# Reading an antibody interface on a SUI1 domain protein

The starting design was an antibody Fv set against a SUI1 domain-containing protein from Nosematidae, possibly just one domain of it. Every structure and outcome here was computed, and none was measured.

Target sequence: MENGLSEQEIKLIKIKVQHVRNKKITKIENIPSGDCDRVLDILKKKMACGGSKHADGTIQIQGDKTHTDIVNIIKTLVEGCRVEMNGRVS

Starting design: VH: EVKLEESGGGLVQPGGSMKLSCATSGFTFKYFAMDWVRQSPEKGLEWVAEIESEFFDYATYYAESVKGRFTISRDDSKRRVYLQMNTLRAEDTGIYYCTGLDYELGGLAYWGQGTLVTVSA VL: DVVMTQTPLSLPVSLGNQASISCRSSQSIVNSGGETYLHWYLQKPGQSPKLLIYKVSNRASGVPDRFSGSGSGTDFTLKISRVEAEDLGVYFCSQTLNNVKTFGSGTKLEIK

Computed backbone of the complex, before any changes:
């Protein structure tokens, strides 16, 4: 049952676009619960867009932000994480 | 149990004003777009206005036939949506439904029972 | 605006028989994610409309499986495999892709 903390502490954060009618949103999944409010606040400010936090640890922000510096921003904010976007892990 | 209850309809003269209200319960109101749809024998179902959730900055949209005369608004703390109708015309006569658009379904998931607005000299 | 055209306007049917209602959109109602924003509503006598089918073919909660939706492009169909008396009313198709939503003129389902 117990495993190495380094493996379970490394989170794979997933970034994907969801299409909602004529709008797009960027979903960011698996943010550690203690980081969600801080990450959401910083993303809203840097991207100048709306955003929300959901109980399952998912953050959503307005628009398709996959063409921005979002991966690097997430990596700066959540130390030691890996990020999956468009099928690529970094 | 989901409930949407419209109020404020009635008889009004052309050029007059009226404000409709919709009280809601039984769903997470702040996550829905809220729409007004009206129904008349002449035009059938006709979408009137929408106000988006806070996530989409409460953006508002209006049918061309009501632009500049109607204003939709919402109060998330009270779970209510409103329609201020000014410069009313005979063609605005109909049953006005408060509706909730579910972003996941993409459609108008919840409807009230409607309130009758009659614009007549 | 997207014009929604329904046929027929009136549909008499015998109980237990199949009913089929057509809806055509004047332009594509497919979003950038490939989903088609075509919905069906039923308004029973004396009631407000209720969502029946969303996004072409998905039944809303509590809708019996005798109701099915299909279609592609701009042509859509609602089928009721065995009409029951509770199915009487006016059926509307609608699109919600863009900011302006539009409805078909309705199809009144009547029992012969």
């Amino acid at each position: 049952m117990e495993n190495g903390l380094s493996e379970q502490e490394i989170k794979l954060i997933k970034i994907k676009v969801q299409h909602v009618r004529n709008k797009k949103i960027t979903k960011i999944e698996n943010i550690p619960s203690g980081d969600c409010d801080r990450v959401l606040d910083i993303l809203k400010k840097k991207m100048a867009c709306g955003g929300s936090k959901h109980a399952d640890g998912t953050i959503q922000i307005q628009g398709d932000k996959t063409h921005t510096d979002i991966v690097n921003i997430i990596k700066t904010l959540v130390e030691g994480c890996r990020v999956e976007m468009n099928g690529r892990v970094s | 149990e989901v409930k949407l209850e419209e109020s404020g309809g009635g008889l009004v003269q052309p050029g007059g004003s009226m404000k409709l209200s919709c009280a809601t319960s039984g769903f997470t109101f702040k996550y829905f777009a809220m729409d007004w749809v009206r129904q008349s024998p002449e035009k059938g179902l006709e979408w009137v206005a929408e106000i988006e959730s806070e996530f989409f900055d409460y953006a508002t949209y209006y049918a061309e036939s009501v632009k500049g005369r109607f204003t939709i608004s919402r109060d998330d703390s009270k779970r209510r949506v409103y329609l201020q109708m000014n410069t009313l015309r005979a063609e605005d006569t109909g049953i006005y439904y408060c509706t909730g658009l579910d972003y996941e379904l993409g459609g108008l998931a919840y409807w009230g029972q409607g309130t009758l607005v009659t614009v007549s000299a | 605006d997207v014009v929604m055209t329904q046929t027929p306007l009136s549909l008499p049917v015998s109980l237990g028989n199949q009913a089929s209602i057509s809806c055509r959109s004047s332009q594509s109602i497919v979003n950038s994610g490939g989903e088609t924003y075509l919905h069906w509503y039923l308004q029973k006598p004396g009631q407000s409309p209720k969502l029946l089918i969303y996004k072409v073919s998905n039944r809303a909660s509590g809708v019996p499986d005798r109701f099915s939706g299909s279609g592609s492009g701009t042509d859509f169909t609602l089928k009721i495999s065995r009409v029951e008396a509770e199915d009487l009313g006016v059926y509307f198709c609608s699109q919600t892709l863009n900011n302006v939503k539009t409805f078909g003129s309705g199809t009144k389902l009547e029992i012969k």

Numbering is sequential along each chain. Binder residues are labelled VH or VL, and unlabelled residues belong to the target.

The Fv gathered around a target loop carrying Arg21 and Asn22. VH Glu50 formed a salt bridge with Arg21, while VL Asn31 and VL Tyr37 hydrogen-bonded to its backbone. Nearby, VH Glu52 paired with Lys23, and VH Phe55 and VH Phe56 of CDR-H2 lay on the strands around Ile25 and Gln62. This design was the first running best.

## VH Phe56 to Pro

When VH Phe56 to Pro was introduced, predicted binding declined. The phenyl ring had covered Lys23, Ile25 and Gln62, but proline reached only Gln62, and the hydrogen bond from VH Asp57 to Gln62 disappeared. Lost coverage and a constrained backbone may both have contributed.

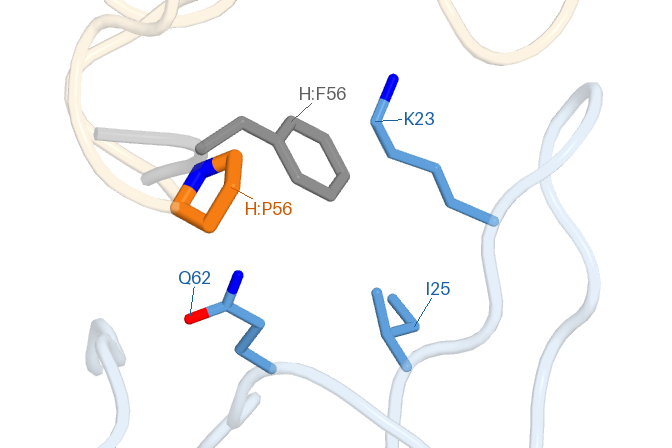
VH Phe56 to Pro beside Lys23, Ile25 and Gln62, with the old side chain gray, the new one orange and target residues blue. Each close-up shows one of several predicted models, with close polar atoms joined by dashes; the text follows the consensus of the predictions, so the two can differ.

## VH Glu52 to Gln, VH Phe56 to Asp, VL Thr96 to Glu

With these substitutions in place, predicted engagement was far worse than the running best's, and no reliable pose emerged. They removed the charge that paired with Lys23, took away an aromatic ring and put an acid near Arg21. Their effects could not be separated.

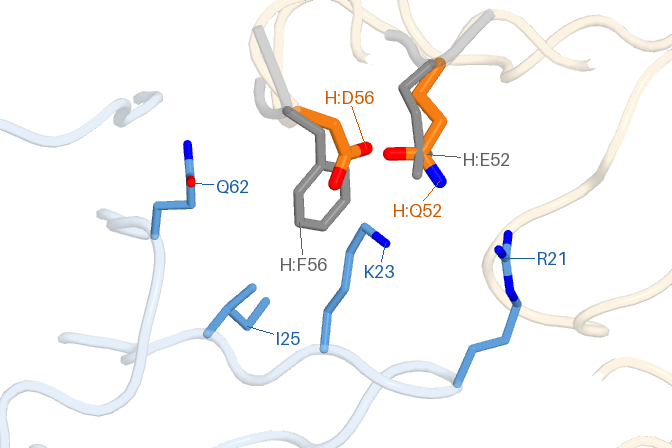
VH Phe56 to Asp and VH Glu52 to Gln, overlaid on the earlier pose near Arg21, Lys23, Ile25 and Gln62.

## VH Phe55 to Met, VH Gly106 to Ser

With this pair, the modelled association seemed to deteriorate. Methionine kept Ile25, Gly51 and Gln60 but gave up the ring's contacts with Ser52, Ile61 and Gln62. VH position 106 only grazed Arg21 before and after. Reduced packing is a plausible cause, though neither substitution was tried alone.

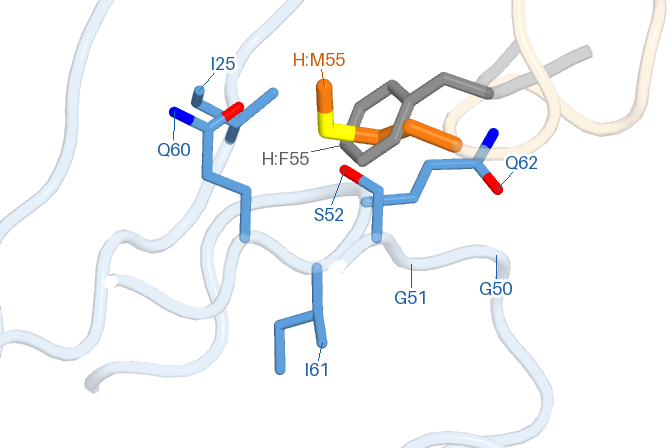
VH Phe55 to Met among Ile25, Gly50 to Ser52 and Gln60 to Gln62.

## VH Tyr31 to Asn, VL Ser32 to Arg

This pair moved predicted binding up, and the variant became the running best. VL Arg32 traded serine's hydrogen bond to His19 for packing against it, despite the like charge of nearby Lys24. VL Asn98 gained a backbone hydrogen bond to Arg21. VH position 31 had no consistent contact either way, and neither substitution can take sole credit.

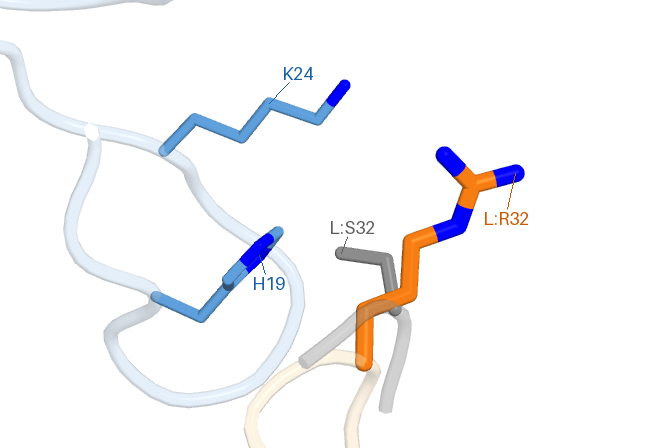
VL Ser32 to Arg beside His19 and Lys24.

## VL Asn31 to Gly

When VL Asn31 to Gly was introduced, predicted binding declined sharply. Glycine has no side chain to hydrogen-bond with the Arg21 backbone, and it only brushed the loop. Backbone hydrogen bonds from VL Thr96 and VL Asn98 to Arg21 also vanished, suggesting that the asparagine helped seat the loop.

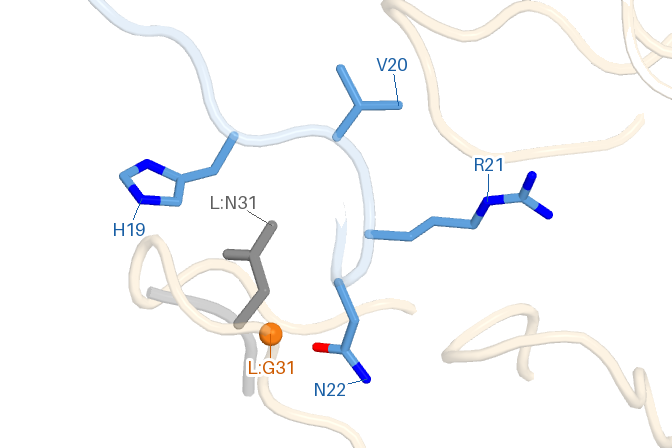
VL Asn31 to Gly beside His19, Val20, Arg21 and Asn22.

## VL Arg32 to Ser, VL Gly33 to Asn, VL Asn99 to Asp

With these in place, the target was predicted to be engaged less well than by the running best. VL Ser32 still touched His19, VL Asn33 hydrogen-bonded to its backbone, and VL Asp99 added a salt bridge with Lys23. However, VH Leu101 and VL Asn98 lost contacts with Arg21, which may have outweighed the gains.

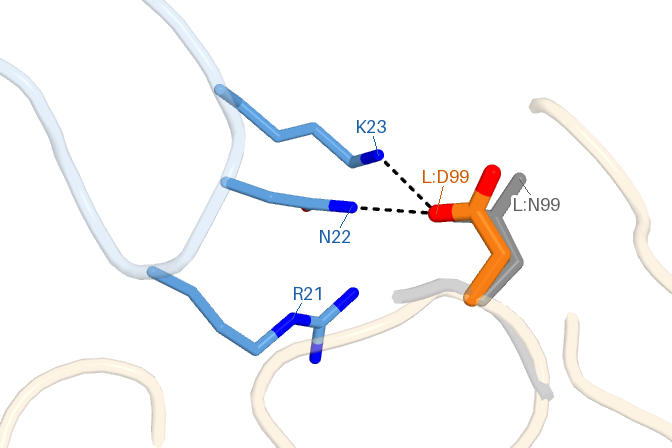
VL Asn99 to Asp near Arg21, Asn22 and Lys23.

## VL Asn99 to Asp

With VL Asn99 to Asp alone, the computed association seemed to hold, and the running best stayed. Aspartate kept the hydrogen bond to Asn22, this time without a salt bridge to Lys23. The preceding decline therefore probably involved the CDR-L1 substitutions.

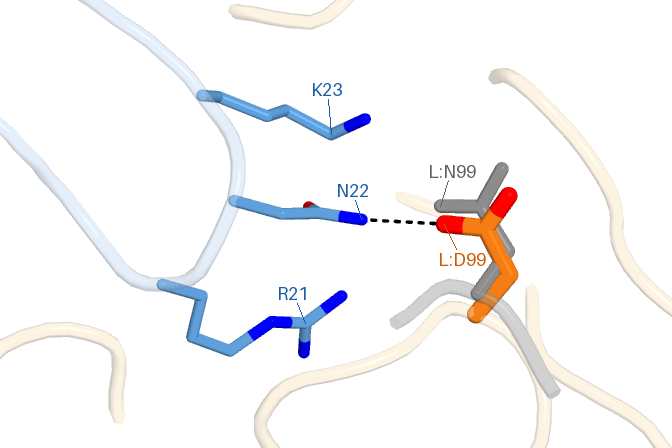
VL Asn99 to Asp on its own, near Arg21, Asn22 and Lys23.

## VL Leu97 to Glu

VL Leu97 to Glu sent predicted binding down. Leucine had rested against Arg21, whereas glutamate hardly touched it and formed no salt bridge. Arginine offers nonpolar surface as well as charge, and this position apparently used that surface.

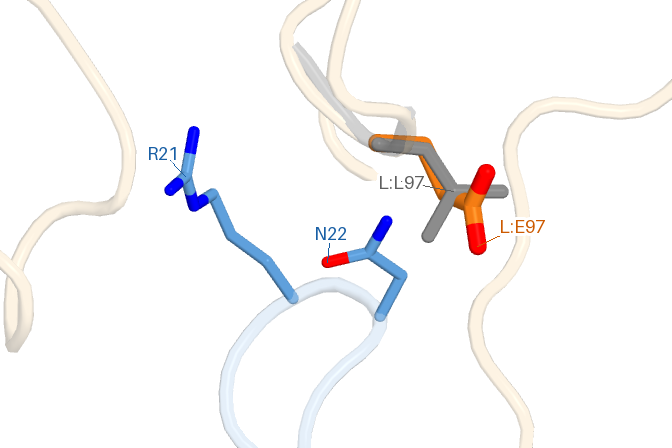
VL Leu97 to Glu beside Arg21 and Asn22.

## VH Phe55 to Tyr

When VH Phe55 to Tyr was introduced, predicted binding fell steeply. Tyrosine retained Ile25, Gly51, Gln60 and Ile61 but lost Gly50, Ser52 and Gln62, and CDR-L3 lost hydrogen bonds to the target loop. The added hydroxyl may have been too bulky or too polar for this patch.

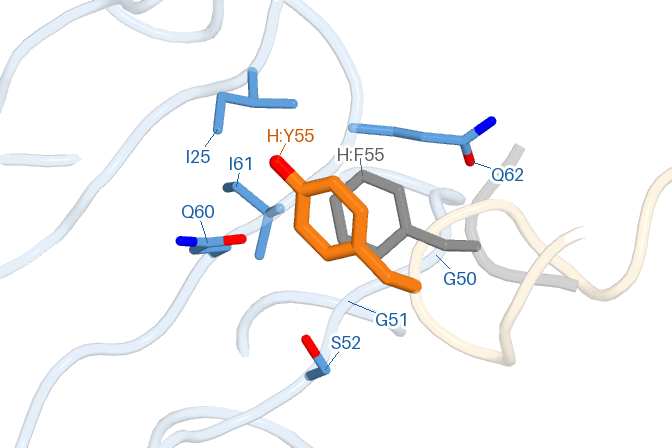
VH Phe55 to Tyr among Ile25, Gly50 to Ser52 and Gln60 to Gln62.

## VL Asn31 to Asp, VL Arg32 to Ser

With both in place, modelled engagement was far worse than the running best's. VL Ser32 restored the original hydrogen bond to His19, but VL Asp31 lay against Arg21 without bonding to its backbone. Aspartate lacks asparagine's hydrogen-bond donor, a likely problem, although the paired substitution clouds the attribution.

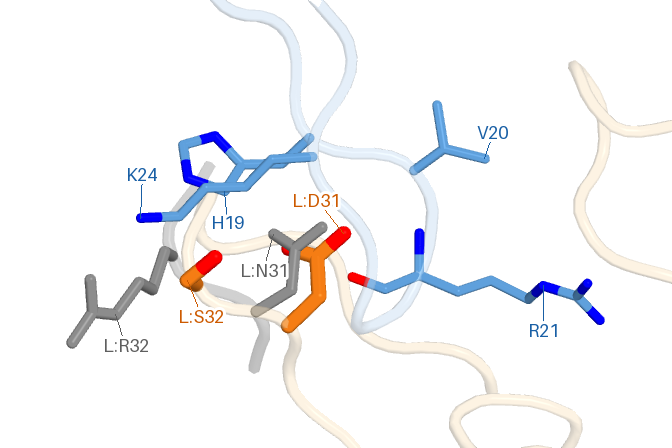
VL Asn31 to Asp and VL Arg32 to Ser near His19, Val20, Arg21 and Lys24.

## VL Asn31 to Gln

With VL Asn31 to Gln, the predicted association deteriorated badly, leaving no trustworthy pose. Glutamine carries the same amide one carbon farther out. Taken with glycine and aspartate, this suggested that bonding to the Arg21 backbone required both asparagine's chemistry and its length.

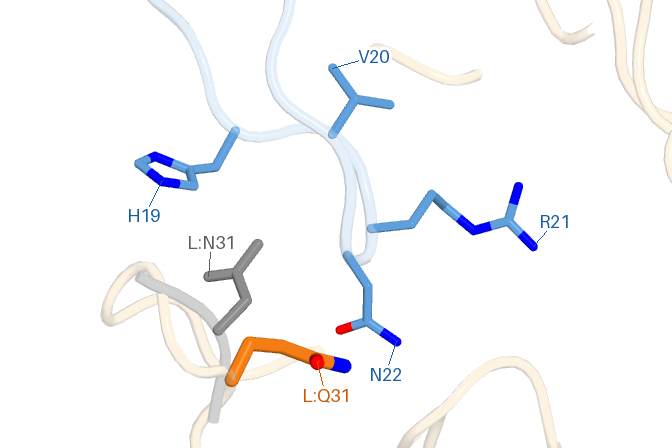
VL Asn31 to Gln beside His19, Val20, Arg21 and Asn22.

## VL Lys101 to Asp

VL Lys101 to Asp drove predicted binding far down, and the complex could not be placed with confidence. Lysine had sat near the like-charged Arg21, so an acid might have looked helpful. The contacts do not explain the result, though aspartate may have repelled VH Glu50, already paired with that arginine.

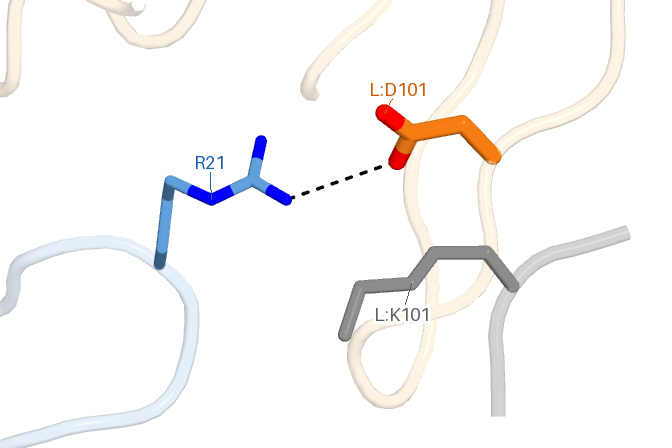
VL Lys101 to Asp near Arg21.

## VH Glu50 to Tyr

When VH Glu50 to Tyr was introduced, predicted binding declined heavily. The salt bridge with Arg21 disappeared, tyrosine found no lasting contact, and the pose shifted. That charge pair probably helped fix the Fv in position.

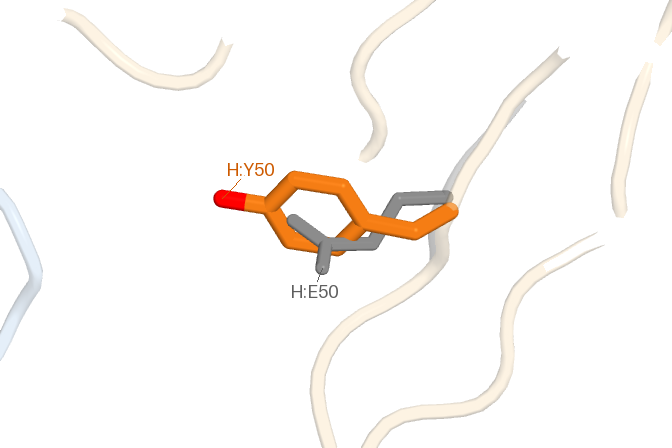
VH Glu50 to Tyr, with the old binder overlaid on the new pose and no target residue close enough to draw.

## VH Ser53 to Pro, VL Arg32 to Ser, VL Lys101 to Pro

With these in place, the target was predicted to be engaged about as well as by the running best, which was retained. VH position 53 remained without steady contact, VL Ser32 hydrogen-bonded to His19, and VL Pro101 skimmed Arg21. Lysine was thus dispensable in this combination, hinting that the earlier trouble came from adding aspartate.

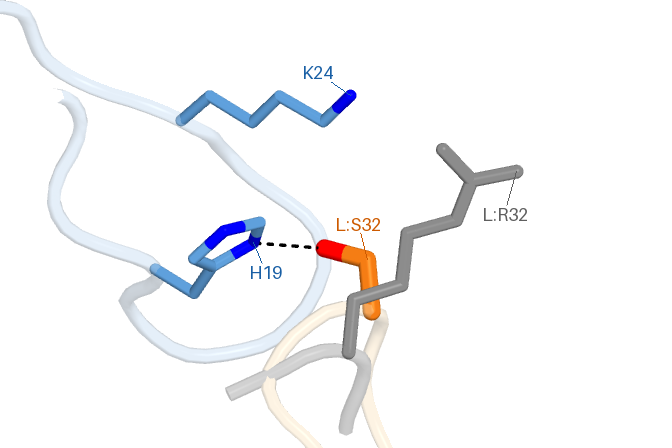
VL Arg32 to Ser beside His19 and Lys24.

## VH Phe55 to Arg, VH Phe56 to Tyr

With this pair, the modelled association seemed to deteriorate severely, and no dependable pose was found. Both rings had packed on Ile25 and its neighbours. Adding a positive charge and a hydroxyl near Lys23 may have spoiled that fit, but either substitution could have been responsible.

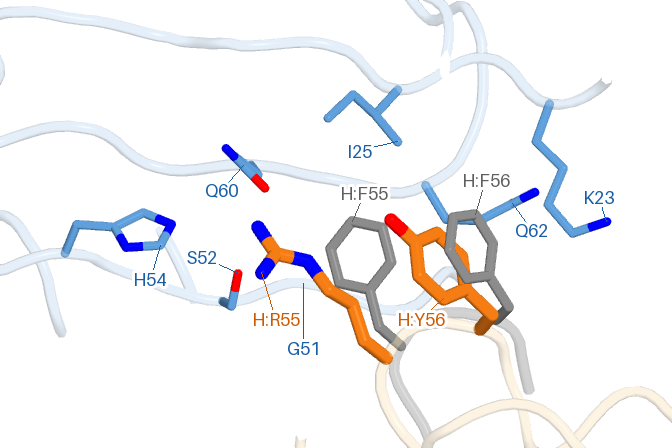
VH Phe55 to Arg and VH Phe56 to Tyr, overlaid on the earlier pose near Lys23, Ile25, Gly51, Gln60 and Gln62.

## VH Glu52 to Asp, VL Arg32 to Gly, VL Asn99 to Asp

These substitutions brought predicted binding up, and all were carried into a new running best. The shorter VH Asp52 formed salt bridges with both Arg21 and Lys23, where glutamate had paired only with Lys23. VL Gly32 removed the positive charge near Lys24, and VL Asp99 kept its bond to Asn22. A better charge match is plausible, but the gain belongs to the group.

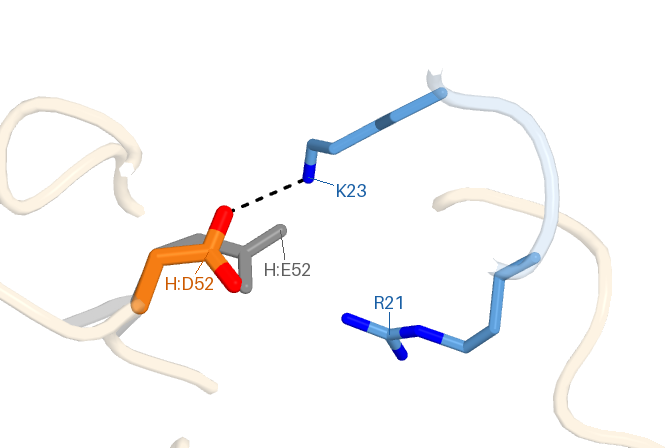
VH Glu52 to Asp beside Arg21 and Lys23.

## VH Phe55 to Leu

When VH Phe55 to Leu was introduced, predicted binding improved, giving a new running best. Leucine touched the same residues tyrosine had: Ile25, Gly51, Gln60 and Ile61. The gains lay elsewhere, as VH Glu54 formed a salt bridge with the helix residue Lys44, and VH Asn31 and VH Asp57 hydrogen-bonded to the backbones of Lys53 and Gly50, respectively. A compact, branched side chain may have let the loops settle in a way that longer ones did not.

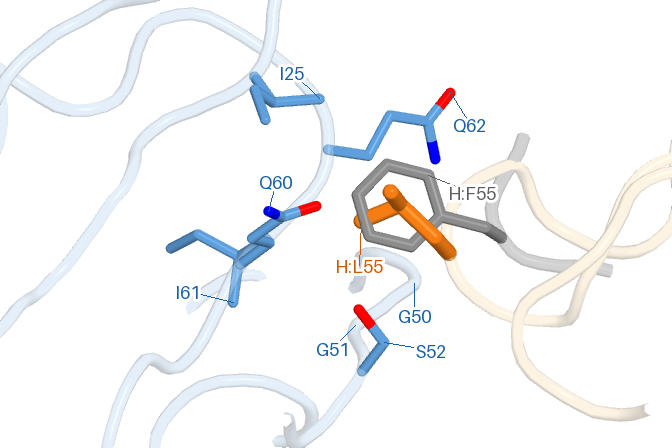
VH Phe55 to Leu among Ile25, Gly50 to Ser52 and Gln60 to Gln62.

## VH Asp52 to Ser, VL Tyr37 to Arg

With both in place, predicted engagement was far worse than the running best's, with no convincing pose. Serine could not keep the salt bridges to Arg21 and Lys23, while arginine put a like charge where tyrosine had held Arg21. Either could have been damaging.

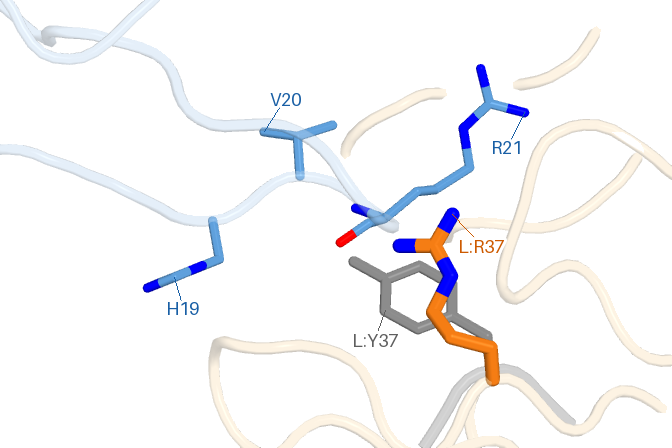
VL Tyr37 to Arg, overlaid on the earlier pose near His19, Val20 and Arg21.

## The resulting design

The overall best was the VH Phe55 to Leu variant, which also carried VH Tyr31 to Asn, VH Glu52 to Asp, VL Ser32 to Gly and VL Asn99 to Asp. It had a confidently modelled interface and was predicted to bind far better than the start.

Final design: VH: EVKLEESGGGLVQPGGSMKLSCATSGFTFKNFAMDWVRQSPEKGLEWVAEIDSELFDYATYYAESVKGRFTISRDDSKRRVYLQMNTLRAEDTGIYYCTGLDYELGGLAYWGQGTLVTVSA VL: DVVMTQTPLSLPVSLGNQASISCRSSQSIVNGGGETYLHWYLQKPGQSPKLLIYKVSNRASGVPDRFSGSGSGTDFTLKISRVEAEDLGVYFCSQTLNDVKTFGSGTKLEIK

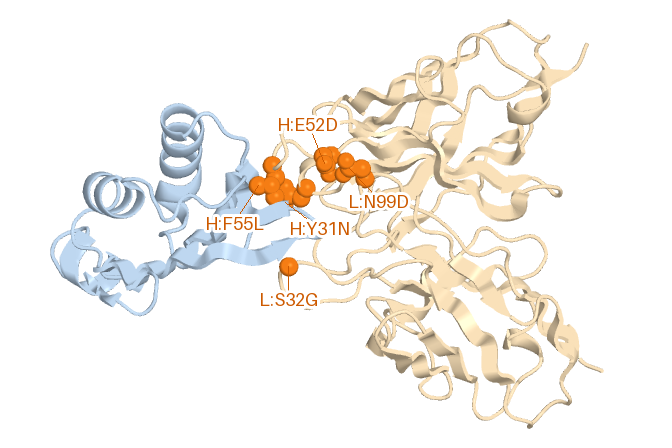
The final complex, with the target pale blue, the binder pale orange and side chains that differ from the start as orange spheres.

## What this target wants

The predictions favor a binder built around Arg21: acids at VH 50 and VH 52 for its charge and that of Lys23, asparagine at VL 31 and tyrosine at VL 37 for its backbone, and leucine at VL 97 to pack against it. On the strands around Ile25, they favor leucine at VH 55 beside phenylalanine at VH 56. VL 32 appeared more tolerant, and VL 99 accepted asparagine or aspartate.

They argue against replacing VL Asn31, removing the acids at VH 50 and VH 52, or putting polar groups at VH 55 and VH 56. Acids near Arg21 were not automatically useful either: at VL 97 and VL 101, they lowered predicted binding.